# Substitutions in a nanobody against bacteriophage Gp15

The nanobody covers a surface of the bacteriophage Gp15 protein made of helices, which present nonpolar side chains bordered by charged ones, and neighbouring loops rich in polar residues.

Target sequence: MFKLNDPLDDRVMINGEEHPIYMAFDNVMNALEAFEDKELSEADRLYVFLGTMLHDYGGDLLDTLDFETQVDIGKQIIEQINSEPIENQPVDLNGDPMPQPKRDGPQLVSFLLDAKYIYAAFMQAYGIDLIEQQGSLHWAKFSALINALPDNTLMRQIIDIRKTNLNEIKDKDEKKRIRKLQQQFSLDNKADSEEEGGDTYG

Starting nanobody (VHH, 117 residues): QVQLVESGGGLVQSGDSLRLSCTASGRTPSFNIMGWYRQAPGKRRELVADIGLFGDVNYADSVKGRFTISRDNTKDTVYLQMNSLKPEDTAVYYCNAVGLLFNWNYWGKGTQVTVSS

Backbone model:
Amino acid sequence: MFKLNDPLDDRVMINGEEHPIYMAFDNVMNALEAFEDKELSEADRLYVFLGTMLHDYGGDLLDTLDFETQVDIGKQIIEQINSEPIENQPVDLNGDPMPQPKRDGPQLVSFLLDAKYIYAAFMQAYGIDLIEQQGSLHWAKFSALINALPDNTLMRQIIDIRKTNLNEIKDKDEKKRIRKLQQQFSLDNKADSEEEGGDTYG
Amino acid sequence: QVQLVESGGGLVQSGDSLRLSCTASGRTPSFNIMGWYRQAPGKRRELVADIGLFGDVNYADSVKGRFTISRDNTKDTVYLQMNSLKPEDTAVYYCNAVGLLFNWNYWGKGTQVTVSS
């Protein structure tokens, strides 16, 4: 859990012993890529993920563990990666937690497609060079800083554009402007989907 | 954008089986959890079953031994095999998926399952 007076999570338990995991943001990103690789079996995705998170080059540890133990390690790591930020639930005017509707289809950030915007935003807002922070900036800090990006960064503006509900915009000219911006910054612009996007530019 | 599309619902007799499927379409992220919820008339939506990225499953007590959940991560699809159906299983069944990062949550529109006596 993210507490200022505690060390950040960087351990898992394997057969009663603590083992380090490498929670630098770039290592986490590399590890998560295994789950997006449609060419790998589910077992191979887990093996690659664990190898990356444990720095178990050559499998000296992993090859001694049965699949059920590998699954348990994977669950521990995913839970640590998905730890909530300190302020991750809105409150009403009385300070009570609000039931929040879940977002429909709401990937708002891609670490691959938005890399330049994220890099620039961290430099602008925090003076942090993310390339120089590879291997050291913990995922929990990286996640908190993304969530806290100020409104004058392009990355925050892109996030806001992506999440804008066009049906709530009354002004026709503003609605058209935002629609064009959503098209410009759409995460659906992968090469294998470009033909569908071309007709929506008009 | 991600859409969850359910299929396989319908009207069946008590004791029959149905197989629900739900496929994510669009630019889909990796999902941590996929599962099924149901809502009968006049009742709250309840968890039926879910399955994690690593194949771990959870079932509501009322369906254990009769329902089986599975997923195919290469097709972004989750299945619910419903055996020995009872009139009490009559509900709208909703597909749910939770993203691997940041716990982004997706819901299908639901499919009706009706079990007559």

Numbering is sequential along each chain and follows no antibody scheme. All structures and changes in binding described here are computed predictions, with nothing measured at the bench. Each trial modifies the best design so far, called the parent.

Trial 1. Arg27→Gln in CDR1 is expected to leave binding about the same. The arginine lies against target Leu187, Asp188 and Lys190 and hydrogen-bonds to the Leu187 backbone, while glutamine only grazes this loop. Relief of repulsion from target Lys190 may offset the lost contacts. The starting design remains the parent.

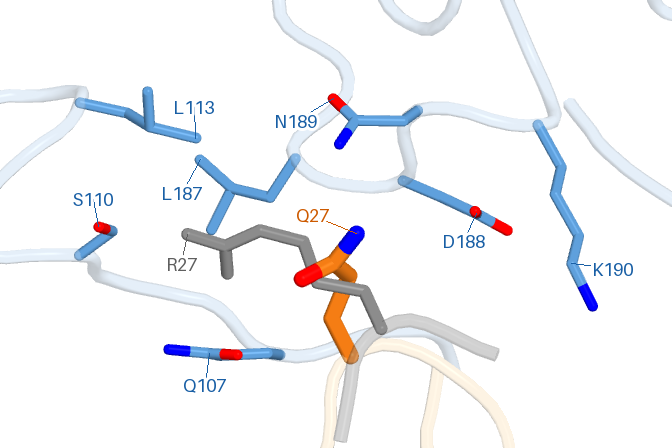
Binder Arg27→Gln near target Leu187, Asp188 and Lys190, with the old side chain in gray, the new one in orange and target residues in blue. Only one of the repeated predictions is pictured each time, with dashes for its possible hydrogen bonds; the text counts only contacts that most of the models share.

Trial 2. With Pro29→Ile in CDR1, the nanobody is expected to be a stronger binder. Both side chains only brush target Gln107, so their own contacts do not explain the gain. Neighbouring binder Thr28 now rests against target Lys38, which suggests that removing proline's backbone constraint lets the loop settle differently. Ile29 is carried forward.

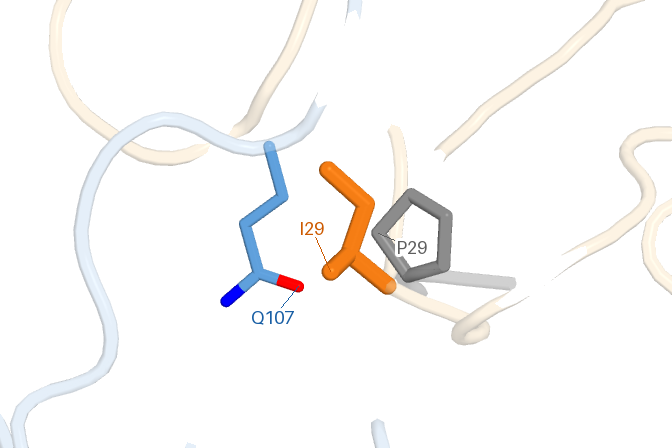
Binder Pro29→Ile beside target Gln107.

Trial 3. Arg27→Tyr and Ile29→Val in CDR1, with Asp56→Arg in CDR2, are expected to give a much weaker binder. In the parent, Arg27 contacts target Leu187, Ile29 skims target Gln107, and Asp56 forms a salt bridge with target Lys75. The variant cannot be placed reliably on the target. Putting a positive charge opposite that lysine is a plausible cause, but its effect is not separated from the CDR1 changes. None is kept.

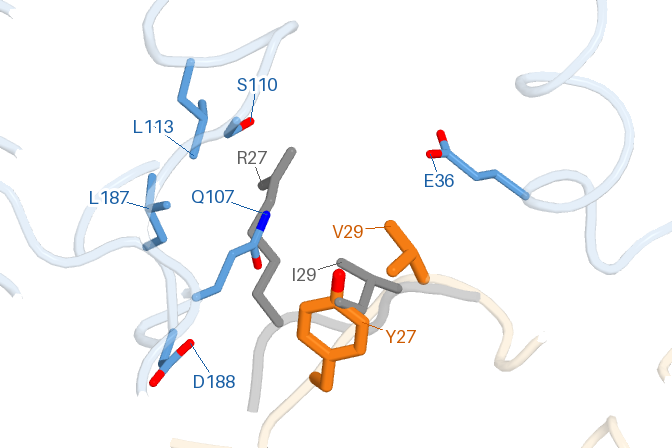
Binder Arg27→Tyr and Ile29→Val with target Glu36, Gln107, Leu187 and Asp188.

Trial 4. Pairing Ser30→Tyr in CDR1 with Phe102→Leu in CDR3 is expected to make a much weaker binder. The parent's Ser30 hydrogen-bonds to the backbone of target Phe35, and its Phe102 lies against target Phe111, Ile146 and Asn147. No dependable binding geometry emerges for the variant. Tyrosine may be too bulky for the serine's place, or leucine may cover less surface than the ring. The parent stands.

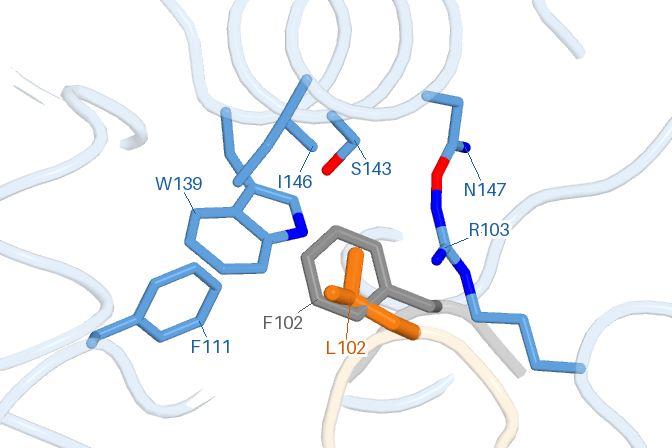
Binder Phe102→Leu among target Phe111, Trp139, Ile146 and Asn147.

Trial 5. Asn32→Tyr, Phe54→Leu and Leu101→Ile, one in each CDR, yield what is expected to be a much weaker binder. In the parent, Asn32 only approaches target Ile78 and Asn82. Binder Phe54 occupies a helical patch formed by target Phe35, Leu46, Val71, Gly74, Lys75 and Ile78, while binder Leu101 meets target Leu32, Phe111 and Trp139. Two nonpolar contact sites change at once, but the variant's placement is uncertain and no single substitution can be blamed. The set is dropped.

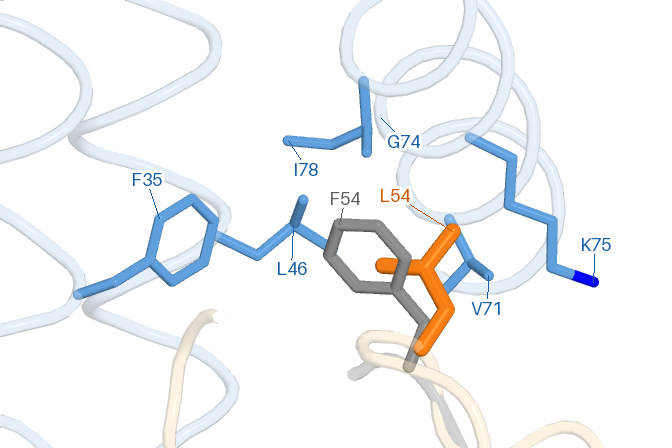
Binder Phe54→Leu, overlaid on the parent's pose, with target Phe35, Leu46, Val71 and Ile78.

Trial 6. Phe54→Leu alone is expected to produce a weaker binder. The ring spans the helical patch from target Phe35 to Val71, whereas the leucine variant has no trustworthy modelled position. In this parent, the smaller side chain may fill the patch less well. The loss is milder than in trial 5, suggesting that the other substitutions there together added to it. Phe54 stays.

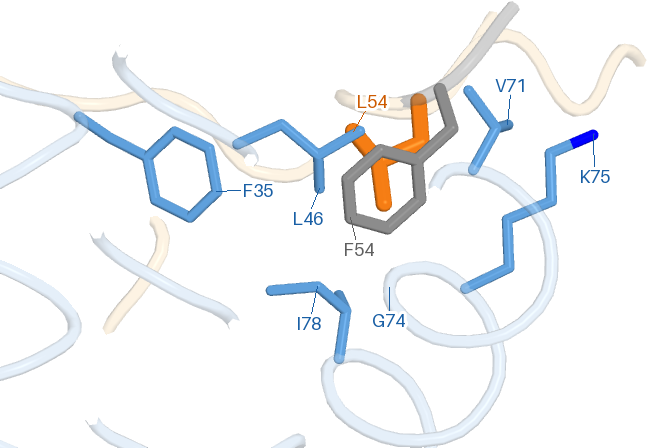
Binder Phe54→Leu against target Phe35, Leu46, Val71, Gly74, Lys75 and Ile78.

Trial 7. When Phe54→Leu is joined by Asn103→Arg and Asn105→Asp in CDR3, a much weaker binder is expected. The parent's Asn103 lightly touches target Asn82 and Glu84, and its Asn105 has no consistent partner. These sparse contacts do not explain why the loss exceeds that from Leu54 alone, and the variant's complex is too uncertain to interpret. The parent is unchanged.

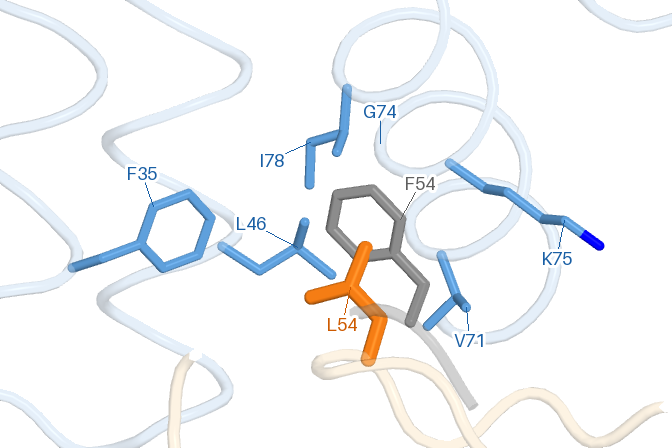
Binder Phe54→Leu surrounded by target residues including Leu46, Gly74, Lys75 and Ile78.

Trial 8. After Asp56→Glu in CDR2, the design is expected to be an equally good binder, or nearly so. Glutamate still lies against target Lys75 but no longer makes aspartate's salt bridge. That exact pairing therefore seems dispensable, at least while a negative charge stays nearby. Asp56 is retained.

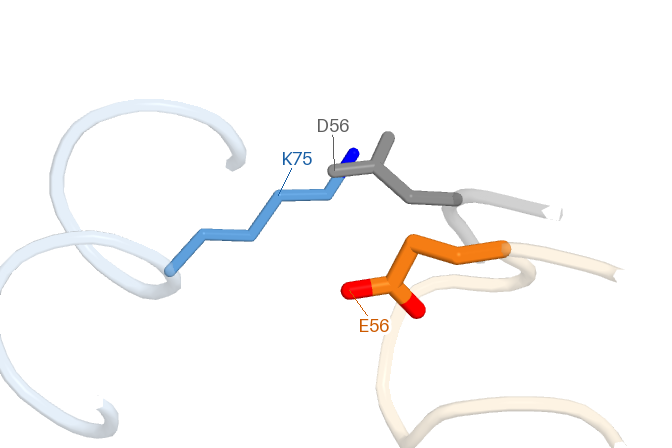
Binder Asp56→Glu beside target Lys75.

Trial 9. Phe54→Tyr with Phe102→Ile is expected to be a much weaker binder. The parent's rings sit on the helical patch and beside target Phe111, respectively, and the variant finds no convincing placement. A tyrosine hydroxyl could be costly to bury among nonpolar residues, and isoleucine lacks the flat face of phenylalanine. Either could contribute, and neither is kept.

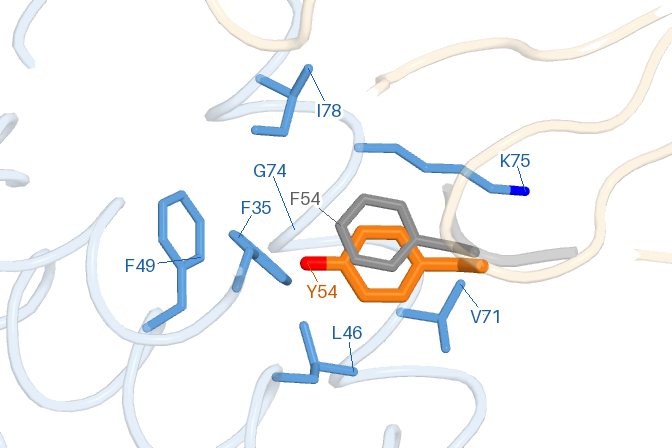
Binder Phe54→Tyr, overlaid on the parent's pose, with target Phe35, Leu46, Phe49 and Ile78.

Trial 10. On its own, Leu101→Ile in CDR3 is expected to make a stronger binder. Isoleucine touches the same target residues as leucine: Leu32, Phe111 and Trp139. With the partners unchanged, the gain may come from branching closer to the backbone, which could improve the fit or steady the loop. Its presence in trial 5 was thus a poor guide to its individual effect. Ile101 enters the parent.

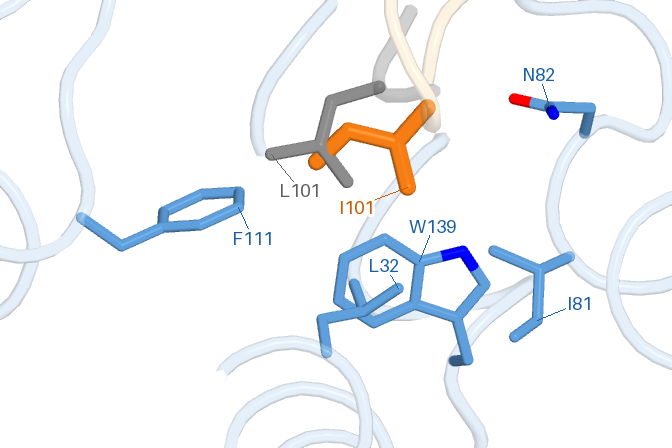
Binder Leu101→Ile among target Leu32, Phe111 and Trp139.

Trial 11. Gly52→Ala, Phe54→Leu and Val57→Thr, all in CDR2, are together expected to give a stronger binder. Binder positions 52 and 57 make no lasting target contact before or after. Leu54 keeps the ring's contacts with target Leu46, Gly74 and Lys75, and trades Val71 for Ile78. Elsewhere, binder Ile29 settles against target Gln107 and binder Asn73 gains a backbone hydrogen bond to target Arg45, while binder Leu100 leaves target Phe35. The contrast with trial 6 suggests that leucine's fit depends on its surroundings, perhaps on Ala52, Thr57 or the inherited Ile101. All three substitutions are carried forward.

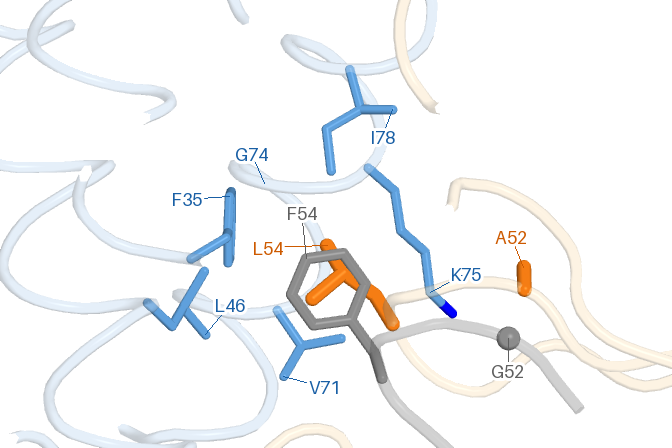
Binder Phe54→Leu and Gly52→Ala with target Leu46, Val71, Lys75 and Ile78.

Trial 12. With Ser30→Thr in CDR1 and Trp104→Asn in CDR3, the design is expected to be a stronger binder. Binder Ser30 hydrogen-bonds to target Glu36, whereas threonine leans on target Phe35. The tryptophan lies along target Gln107, Leu108 and Val109, whereas asparagine hydrogen-bonds to the backbone of target Gly105. The nanobody also shifts: its Arg27, Thr28 and Phe102 pick up target Leu187, Glu36 and Gln107, respectively, while its Gln1 and Leu100 lose target Pro106 and Leu32. A small polar residue may let CDR3 follow the target loop more closely, though neither substitution is tested alone. Both are kept.

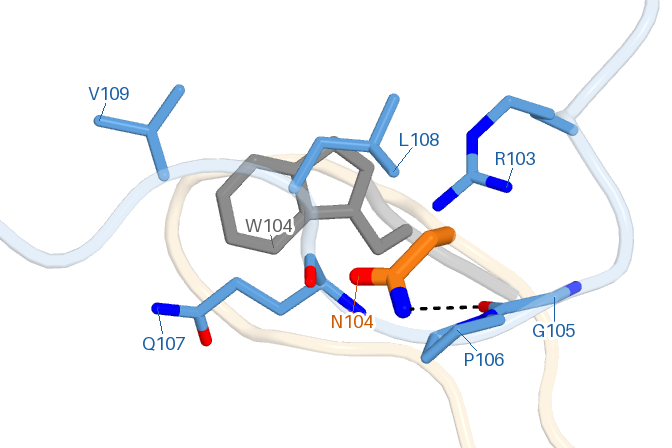
Binder Trp104→Asn beside target Gly105, Pro106, Gln107, Leu108 and Val109.

Trial 13. Leu54→Lys in CDR2 plus Tyr106→Phe in CDR3 is expected to be a much weaker binder. The parent's Leu54 sits between target Leu46 and Ile78, and its Tyr106 rests on target Pro106 while hydrogen-bonding to the backbone of target Gln107. The variant's orientation is unresolved. Lysine would bring a positive charge into a nonpolar site beside target Lys75, and phenylalanine has no hydroxyl to donate a hydrogen bond, so either may hurt. Both are discarded.

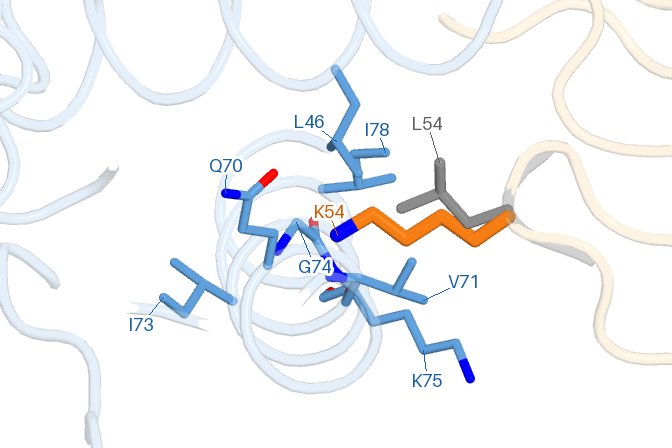
Binder Leu54→Lys, overlaid on the parent's pose, with target Leu46, Gly74, Lys75 and Ile78.

Trial 14. From Leu54→Thr, Asp56→Gly and Asn105→Tyr, a much weaker binder is expected. In the parent, Leu54 covers the helical patch and Asp56 pairs with target Lys75. Binder Asn105, unengaged in trial 7, now lies against target Lys102 and Asp104, hydrogen-bonds to that aspartate, and pairs backbone to backbone with target Arg103 and Gly105. No reliable complex is obtained for the variant. Reduced CDR2 contact and crowding of the target loop by tyrosine are both possible causes. The parent is retained.

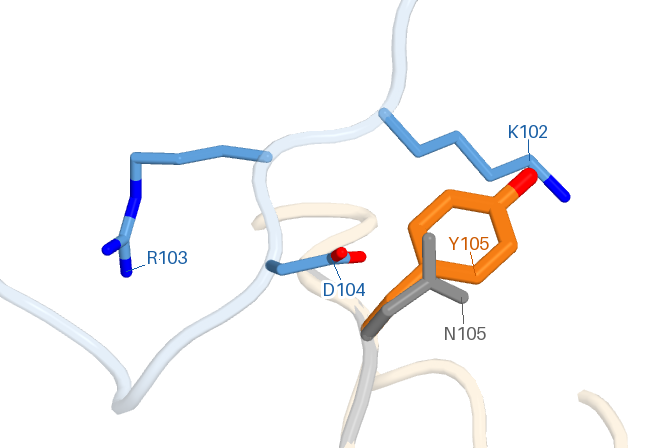
Binder Asn105→Tyr, overlaid on the parent's pose, with target Lys102, Arg103 and Asp104.

Trial 15. Combining Leu54→Ala and Phe102→Tyr is expected to give a much weaker binder. The parent's Leu54 reaches target Leu46 and Ile78, and its Phe102 now sits among target Gln107, Val109 and Phe111. The variant cannot be positioned with confidence. Alanine probably leaves the helical patch underfilled, and the added hydroxyl may fit poorly, but their effects cannot be separated. Neither is adopted.

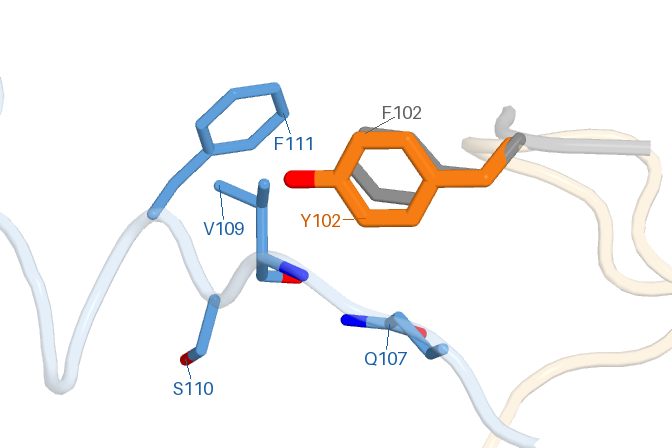
Binder Phe102→Tyr, overlaid on the parent's pose, with target Gln107, Val109, Ser110 and Phe111.

The best design is the one from trial 12, carrying Pro29→Ile, Ser30→Thr, Gly52→Ala, Phe54→Leu, Val57→Thr, Leu101→Ile and Trp104→Asn. It is expected to be a much stronger binder than the starting nanobody, and its interface is predicted with confidence.

Final sequence: QVQLVESGGGLVQSGDSLRLSCTASGRTITFNIMGWYRQAPGKRRELVADIALLGDTNYADSVKGRFTISRDNTKDTVYLQMNSLKPEDTAVYYCNAVGLIFNNNYWGKGTQVTVSS

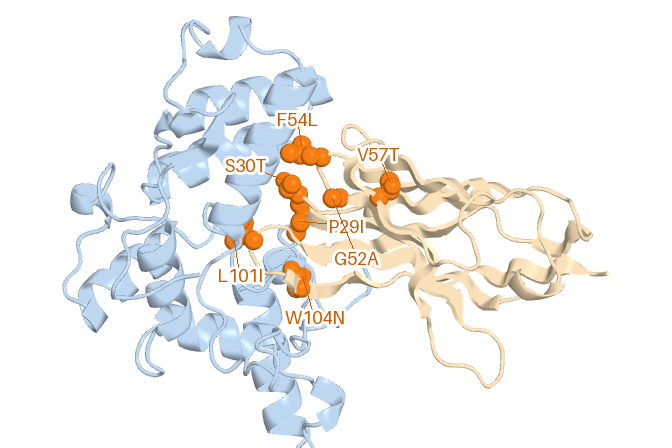
The whole final complex, with the target in pale blue, the binder in pale orange and side chains that differ from the start as orange spheres.

Against this target, the predictions favor nonpolar side chains at binder positions 54, 101 and 102. Position 54 covers the patch around target Leu46 with phenylalanine or leucine, though leucine is favored only in designs that also carry Ala52, Thr57 and Ile101. Isoleucine is preferred to leucine at 101, against target Leu32, Phe111 and Trp139. Phenylalanine remains the choice at 102, beside target Phe111.

Around these contacts, the favored design is largely polar. Binder Asn104, Asn105, Tyr106 and Trp107 hydrogen-bond along the target loop from Arg103 to Gln107. Binder Asn73 engages target Glu42 and Arg45, and an acidic residue at binder position 56 faces target Lys75. In CDR1, isoleucine is preferred to proline at 29, and Thr30 is favored in combination with Asn104.

The predictions argue against charged, polar or very small residues at binder position 54, replacing Phe102, removing the negative charge at 56, and disturbing the hydrogen bonds of Asn105 and Tyr106. Each of these cautions rests on combined substitutions, so it is less certain than the single-substitution evidence for Ile29 and Ile101.